A phenylalanine sits in the middle of this binding site, on a target strand that also carries several tryptophans. The target is FlgA, the flagellar basal body P-ring formation protein of Xanthomonas arboricola, and its partner is an 80-residue minibinder.

Target sequence: MAATTQMRLQAGRIGGAWPRKRVGVPVEVLVDGVPTQTRMVWFTVQWWLERPTYARAFASGTPGEQVVVVAKRMDVAGVLAADEVAASGEAPAAARLKHAVRAGDLVQAHDFAAAPAIARRDPVTLRIRHGAVELRLPATAVADGQPGEAIAVLPQGTRTPVQARVVASGEVSIEH

Starting binder: DDARRRRLEALRERLRRRSGSSFAKLTYSEEDGNDTFEVPFRLRRDGRDSLLIIRAEDESDPYGDEALEEVALRLVDRLR

Co-folded model of the target and the binder:
């Protein structure tokens, strides 16, 4: 054996979700080609790019069309998944904030929920069709609903909700 | 510390060649004494400019330079 021992370092794989704020890299120490030990080396990571942020505070329930955003360079490591970073991040139309947000907060898709076409306690018209005959009754929605969903509604003057399909804002139907 | 600087410059040059775009930069804050490795690059999908900032948690770790290269290369490849 020569007097000089040959040492090499070999970085291993980086696992886990990207992007993230903290990354551990296993580094293998090879002595004469033989792995002898592994050490973890830790890094902090930031990933900066331009993203929409809220221009001011907005309350829970604020419609998406009333939300004002301004583009800023933001560190998104640990906040957005890579595919979320690729998305525009615009506030969706026909949606409302699920919670209050502050000026400068990063706009995220999960900040919003779709506004239902019919909200719980909305007055609605219940249409009941049987052949060529149609009845229209006032009713109250018992649940939120989007077009095509079945929701409970309570016809005026009754005590038992019925299931009806959301047609549009203000309108549900039962078809025979 | 000229040796460390020389190693980091060599890493910067390798990253620049492999990234095919932006220029890696070593930034040092005199107030904090921290080395910050900056890797600007463009996203493939839409060409947006972005910046990856990488900093070792223990700057004295003798294995840090090898690990830094792996972090920078793998992150750029995954994010680009």
């Amino acid at each position: 054996m020569a007097a000089t021992t040959q040492m090499r370092l070999q970085a291993g794989r980086i696992g886990g979700a990207w992007p993230r704020k903290r990354v551990g890299v296993p580094v293998e120490v090879l002595v004469d080609g033989v792995p002898t030990q592994t050490r973890m080396v830790w890094f902090t990571v930031q990933w900066w790019l331009e993203r929409p942020t809220y221009a001011r505070a907005f309350a829970s329930g604020t419609p998406g069309e009333q939300v004002v955003v301004v583009a800023k360079r933001m560190d998104v490591a640990g906040v957005l998944a890579a595919d979320e970073v690729a998305a525009s991040g615009e506030a969706p139309a026909a949606a409302r904030l699920k919670h209050a947000v502050r000026a400068g907060d990063l706009v995220q898709a999960h900040d919003f929920a779709a506004a239902p076409a019919i909200a719980r306690r909305d007055p609605v018209t219940l249409r009941i069709r049987h052949g060529a005959v149609e009845l229209r009754l006032p009713a109250t929605a018992v649940a939120d609903g989007q077009p095509g969903e079945a929701i409970a509604v309570l016809p005026q003057g009754t005590r038992t909700p019925v299931q009806a399909r959301v047609v549009a804002s203000g309108e549900v139907s039962i078809e025979h | 510390d000229d040796a460390r600087r020389r190693r980091l410059e060599a890493l910067r040059e390798r990253l620049r060649r492999r990234s095919g775009s932006s220029f890696a930069k070593l930034t040092y804050s005199e107030e904090d004494g921290n080395d910050t490795f900056e890797v600007p690059f463009r996203l493939r999908r839409d060409g947006r400019d972005s910046l990856l900032i990488i900093r070792a948690e223990d700057e004295s770790d003798p294995y840090g330079d090898e690990a830094l290269e792996e972090v920078a290369l793998r992150l750029v490849d995954r994010l680009r």

That phenylalanine is Phe43. The binder's third strand pairs with the target's backbone from Trp42 to Trp48, while its second helix covers the target's Phe43 and nearby hydrophobic residues. All structures and binding changes here are computed, not measured in the lab. Each candidate is made from, and compared with, the best design so far, called the parent.

## Candidate 1

What happens when the binder's strands receive F41A, R48E and R55N?

Prediction: The combination is computed to be strongly unfavorable. In the parent, binder Phe41 rests on target Trp47, while binder Arg48 and Arg55 hydrogen-bond to target Val85 and Thr44, respectively. The candidate cannot be placed reliably, so its contacts offer no explanation.

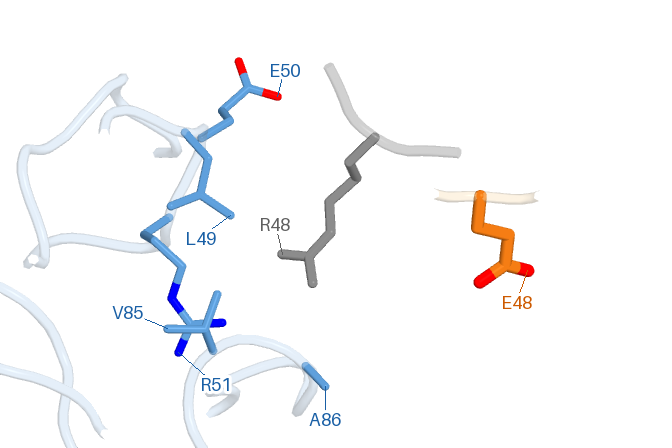
R48E is overlaid on the parent's pose near target Arg51 and Val85, with the old side chain gray, the new one orange and target residues blue. The close-ups each come from a single predicted structure, whose polar contacts are dashed; a bond that most other predictions lack is treated as absent in the text.

## Candidate 2

How do the more hydrophobic side chains of R55F, E57Y and D61L fare?

Prediction: This candidate is predicted to bind much worse. The binder's Phe55 and loop residue Leu61 reach target Phe43 and Arg39, but the pose shifts, and binder positions 55 and 57 lose their backbone bonds to target Thr44 and Trp42. The new packing may not make up for the disturbed strand pairing.

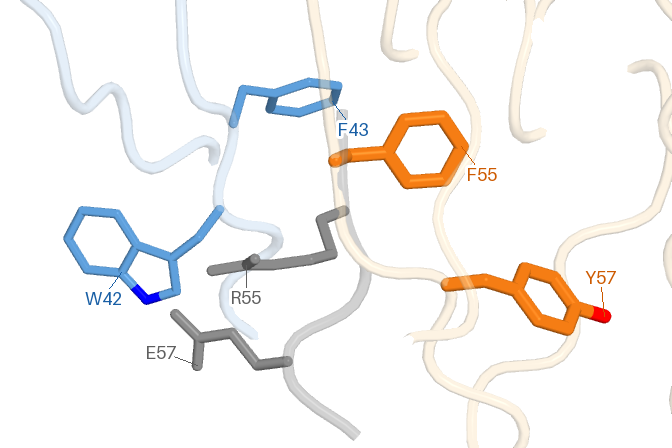
E57Y and R55F appear by target Trp42 and Phe43, with the parent overlaid on the new pose.

## Candidate 3

What follows from R48W and S50V in the third strand, with L68Y in the second helix?

Prediction: They are predicted to impair binding severely. Binder Trp48 and Val50 both touch target Leu49, and binder position 68 stays on target Phe43. The old side chains' hydrogen bonds to target Val85 and Trp47 disappear, which plausibly contributes.

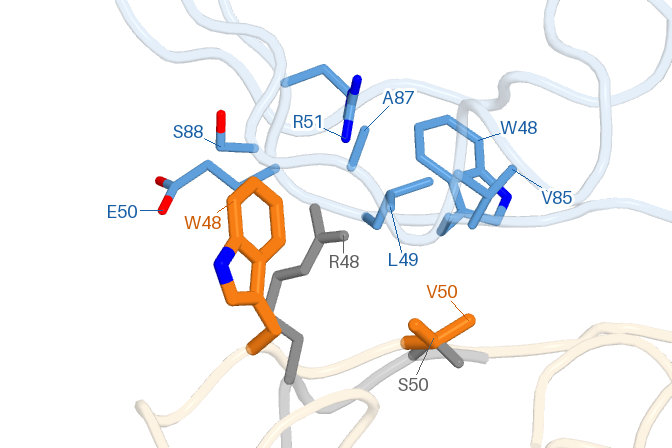
R48W and S50V are shown with target Leu49, Glu50, Arg51 and Val85.

## Candidate 4

What about I54Y in the third strand, with E70G and R78G in the helix?

Prediction: The set is computed to be highly unfavorable. The replaced residues touch target Phe43, Ala11 and Trp18, respectively, and no dependable pose emerges without them. Tyrosine may crowd the interface, and glycines tend to loosen a helix.

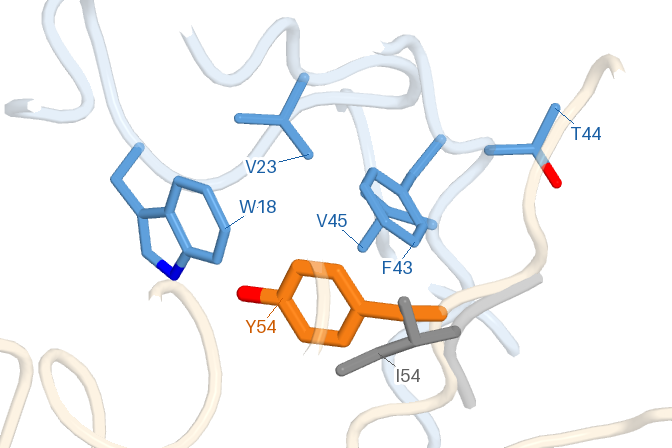
I54Y is shown among target Trp18, Phe43 and Val45.

## Candidate 5

Do L43F, D49S and E70Q help or hurt?

Prediction: They are predicted to impair binding. The binder's new Phe43 settles against target Trp47, which leucine only grazes. Binder position 49 stays peripheral, and position 70 still meets target Ala11. These contacts do not explain the decline.

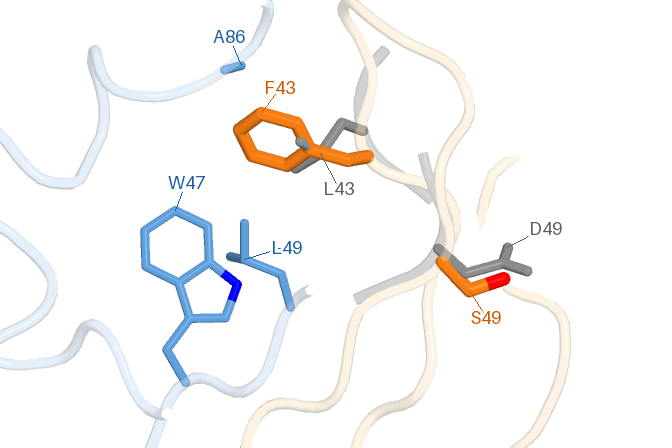
L43F and D49S appear beside target Trp47 and Leu49.

## Candidate 6

How does the binder respond to R55L, L68N and E70F?

Prediction: It is predicted to bind far worse. In the parent, these positions meet target Thr44, Phe43 and Ala11, but their new placement is uncertain. One possible cost is putting polar asparagine where leucine covers an aromatic ring.

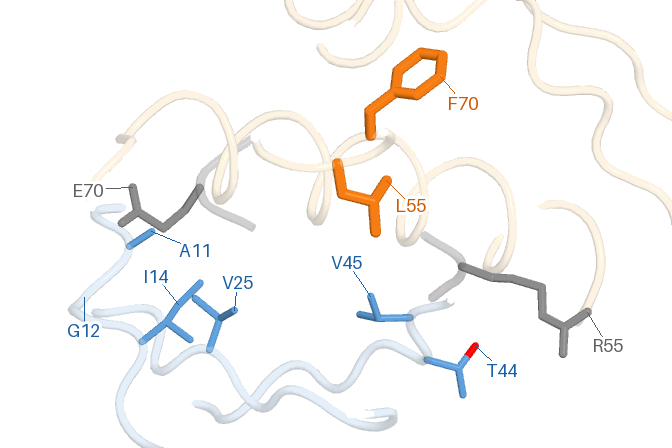
R55L and E70F are overlaid on the parent's pose near target Thr44 and Ala11.

## Candidate 7

Where do D49V, L52A and E70Q lead?

Prediction: The result is computed to be very unfavorable. In the parent, binder Asp49 is peripheral, Leu52 leans on target Trp47, and Glu70 touches target Ala11. Alanine may be too short to cover the tryptophan, though no trustworthy pose is available to check this.

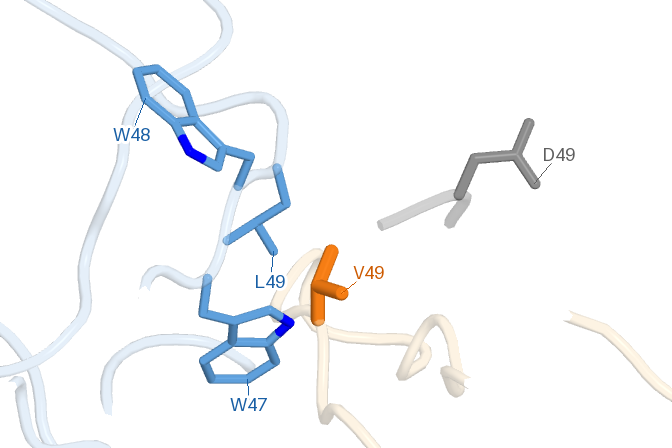
D49V is overlaid on the parent's pose beside target Trp47, Trp48 and Leu49.

## Candidate 8

What is the effect of L52Q, E57L and E70A?

Prediction: Together they are predicted to impair binding greatly. They replace the binder side chains that meet target Trp47, Arg22 and Ala11, and the new complex is poorly defined. Polar glutamine may suit the tryptophan less than leucine does, but its effect is not isolated.

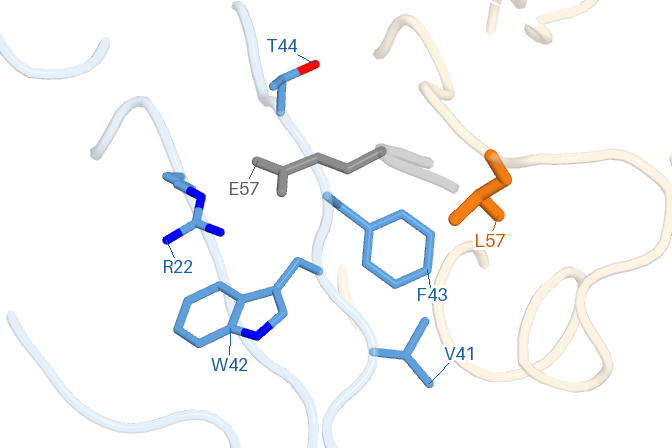
E57L is overlaid on the parent's pose near target Arg22 and Trp42.

## Candidate 9

How do the strand mutations F41Y, L52R and I54V compare with the parent?

Prediction: The candidate is predicted to bind much worse. The parent's Phe41 and Leu52 touch target Trp47, and its Ile54 touches target Phe43. Adding a charge and trimming a side chain could spoil this hydrophobic packing, although the new arrangement is unresolved.

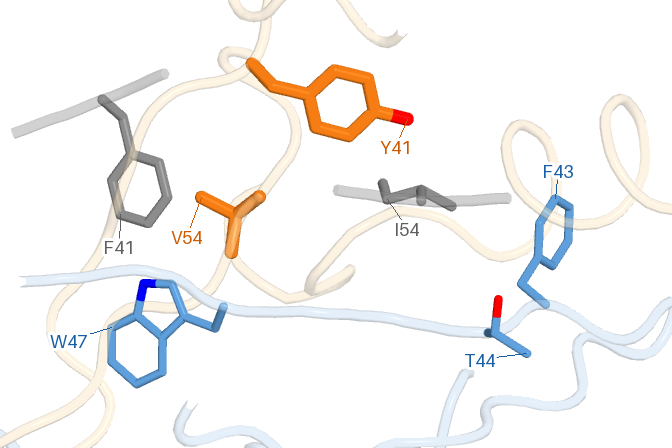
F41Y and I54V are overlaid on the parent's pose by target Trp47 and Phe43.

## Candidate 10

What if E57T joins R78L and L79F at the end of the helix?

Prediction: This is computed to be unfavorable. Binder Thr57 keeps the backbone bond to target Trp42 but lacks the salt bridge to target Arg22. Binder Leu78 stays on target Trp18, and Phe79 reaches beyond target Trp47 to the target's Pro19 and Ala82. The mixed changes point to no clear cause.

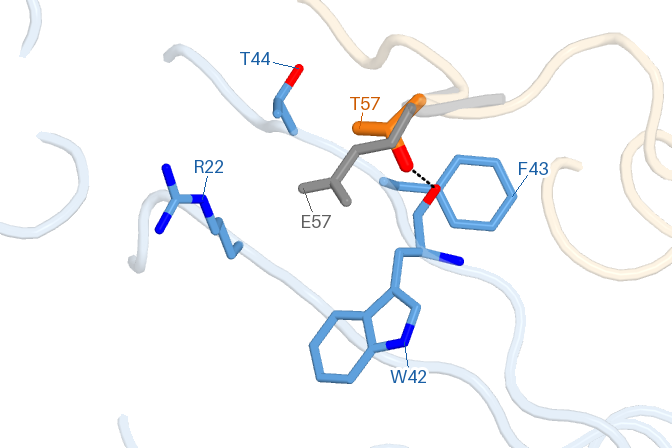
E57T is shown with target Arg22, Trp42, Phe43 and Thr44.

## Candidate 11

And if E57T and L79F come with R48E instead?

Prediction: These mutations are predicted to impair binding sharply. Binder Glu48 turns a like-charge encounter with target Arg51 into a salt bridge. However, the hydrogen bond to target Val85 goes, as does packing by binder Phe41, Arg45 and Arg74. An attractive charge pair may not repay losses elsewhere.

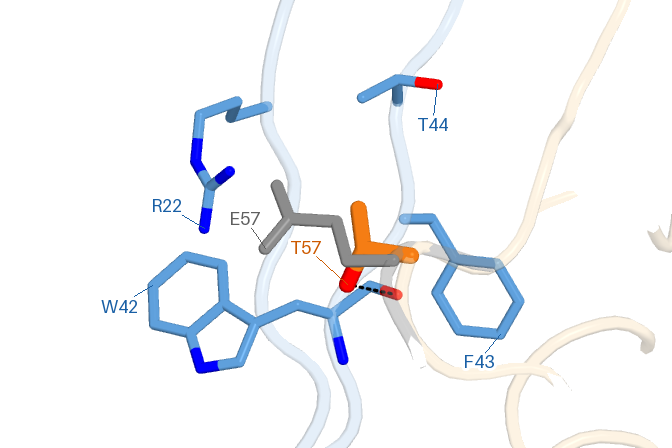
E57T appears beside target Arg22, Trp42 and Phe43.

## Candidate 12

What do L51R, R55P and R78Q do?

Prediction: They are computed to be strongly unfavorable. The parent's positions 51 and 55 pair with the backbone of target Trp48 and Thr44, and its Arg78 touches target Trp18. No reliable pose remains. Proline lacks a backbone NH and fits strands poorly, so it is a reasonable suspect.

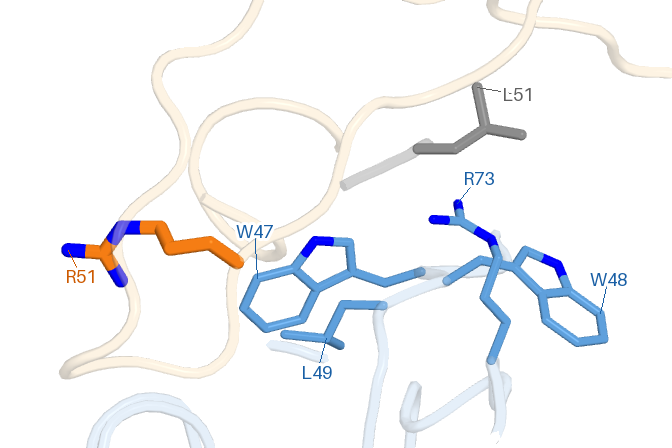
L51R is overlaid on the parent's pose near target Trp48 and Arg73.

## Candidate 13

What comes of I54L in the third strand, with V71A and R78Q in the helix?

Prediction: The candidate is predicted to bind better and becomes the parent. Binder Leu54 keeps target Phe43 and adds target Val45. Binder Ala71 stays on target Val25 and Phe43 while exchanging the target's Ile14 for Val41. Binder Gln78 leaves target Trp18 to touch target Arg13 and hydrogen-bond to the backbone of target Ile14.

A smaller residue at binder position 71 may let the helix reseat: binder Arg74 gains target Ala11 and Gly12, while binder Ala67 loses its packing. The credit belongs to the mutations as a set.

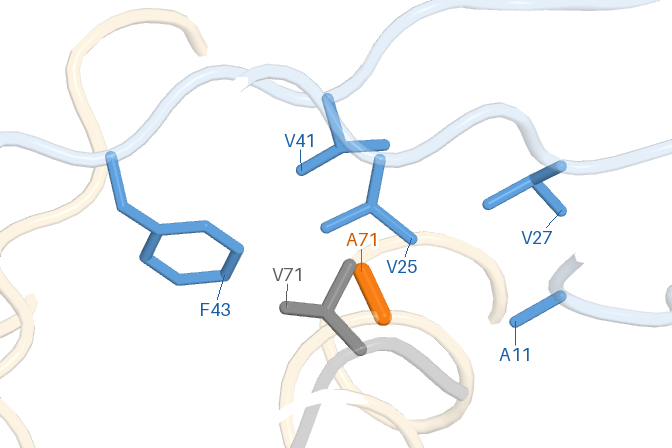
V71A appears by target Val25, Val41 and Phe43, with the earlier binder overlaid on the new pose.

## Candidate 14

How does this parent take L52F, A71K and L79S?

Prediction: The mutations are predicted to impair binding severely. The parent's Ala71 faces target Val25, Val41 and Phe43, where a long, charged lysine probably fits badly. Serine also replaces a binder leucine that touches target Trp18, and binder position 52 grows bulkier. Without a settled pose, these effects remain guesses.

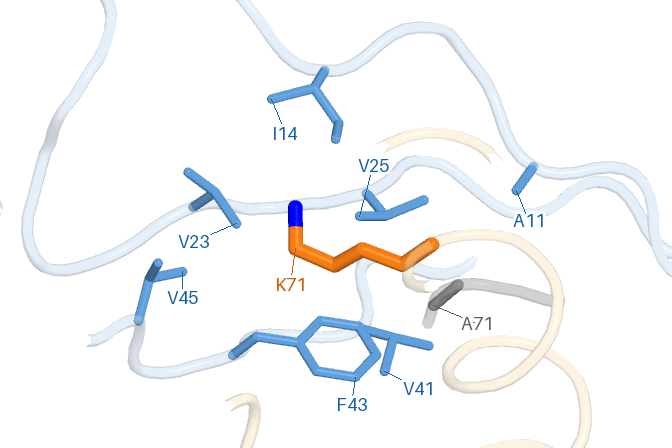
A71K is shown among target Val25, Val41 and Phe43.

## Candidate 15

Which way do E57Q, S60V and A71S move the design?

Prediction: They are predicted to improve binding, and all are carried forward. Binder Ser71 keeps alanine's contacts with target Val25, Val41 and Phe43, suggesting that a small polar residue also fits. Binder Gln57 gives up the bonds to target Arg22 and Trp42, and binder loop position 60 has no lasting contact before or after.

Farther away, binder Arg45 gains a hydrogen bond to the backbone of target Ala82, and binder Arg48 nestles against target Val85. Some other packing is lost, so the contacts explain the gain only partly.

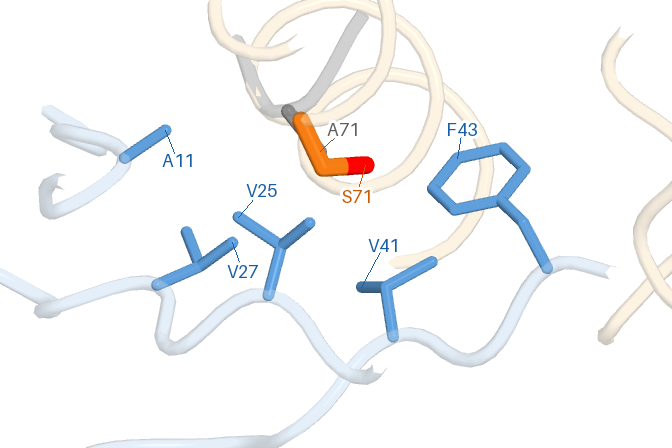
A71S is shown among target Val25, Val41 and Phe43.

## Candidate 16

What happens with I53L, L54Y and Y63M?

Prediction: This candidate is predicted to bind far worse. Binder position 53 loses its backbone bond to target Gln46, while binder Tyr54 leaves target Phe43 and Val45 to pair with target Thr44, suggesting a slipped strand. Binder Met63 lacks tyrosine's contact with target Arg39, and binder Arg45 releases target Ala82.

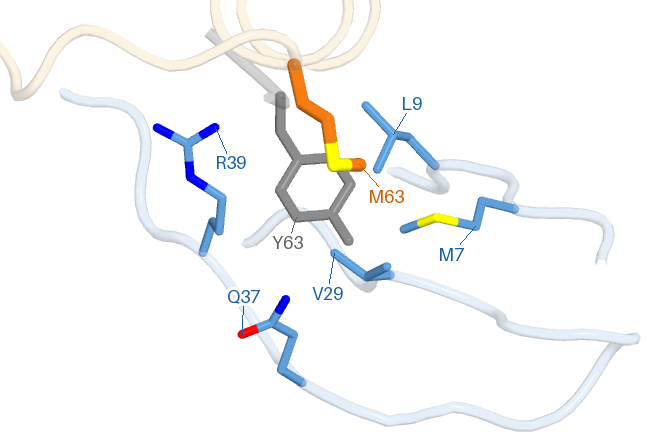
Y63M appears with target Met7, Leu9, Val29 and Arg39.

## The resulting design

Candidate 15 is the best overall. It carries I54L, E57Q, S60V, V71S and R78Q relative to the start, and it is predicted to bind far better than that design, with a confidently modelled interface.

Final binder: DDARRRRLEALRERLRRRSGSSFAKLTYSEEDGNDTFEVPFRLRRDGRDSLLILRAQDEVDPYGDEALEESALRLVDQLR

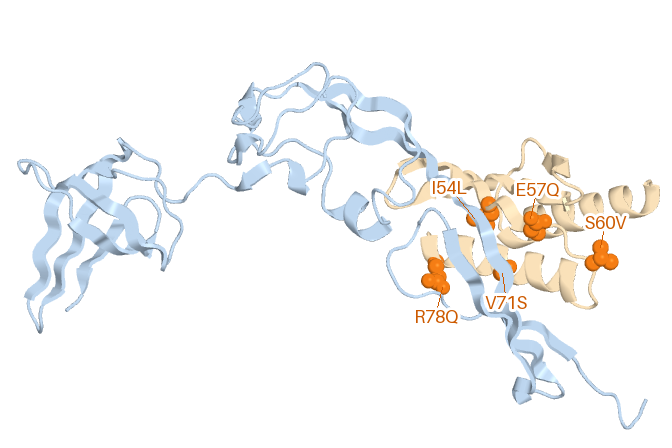
The whole complex shows the target in pale blue, the binder in pale orange and side chains that differ from the start as orange spheres.

So what does this target want? The predictions favor a binder strand whose positions 51, 53 and 55 pair with the backbone of target Trp48, Gln46 and Thr44. Between these, they favor leucines at binder positions 52 and 54, covering target Trp47, Phe43 and Val45. Binder Arg45, Arg48 and Ser50 supply hydrogen bonds at one end, whereas the salt bridge from position 57 appears dispensable.

On the binder's helix, the favored pattern is alanine or serine at 71, glutamine at 78 for the backbone of target Ile14, and packing from the binder's Tyr63, Leu75 and Leu79. In the binder's loop, Glu59 and Asp61 complement target Arg39.

The predictions disfavor sets that put proline in the binder's pairing strand, glycines in its helix, tyrosine at 54 or lysine at 71, or that replace its Arg48 or Leu52. Because every candidate changes several residues, each preference for a single position remains an inference.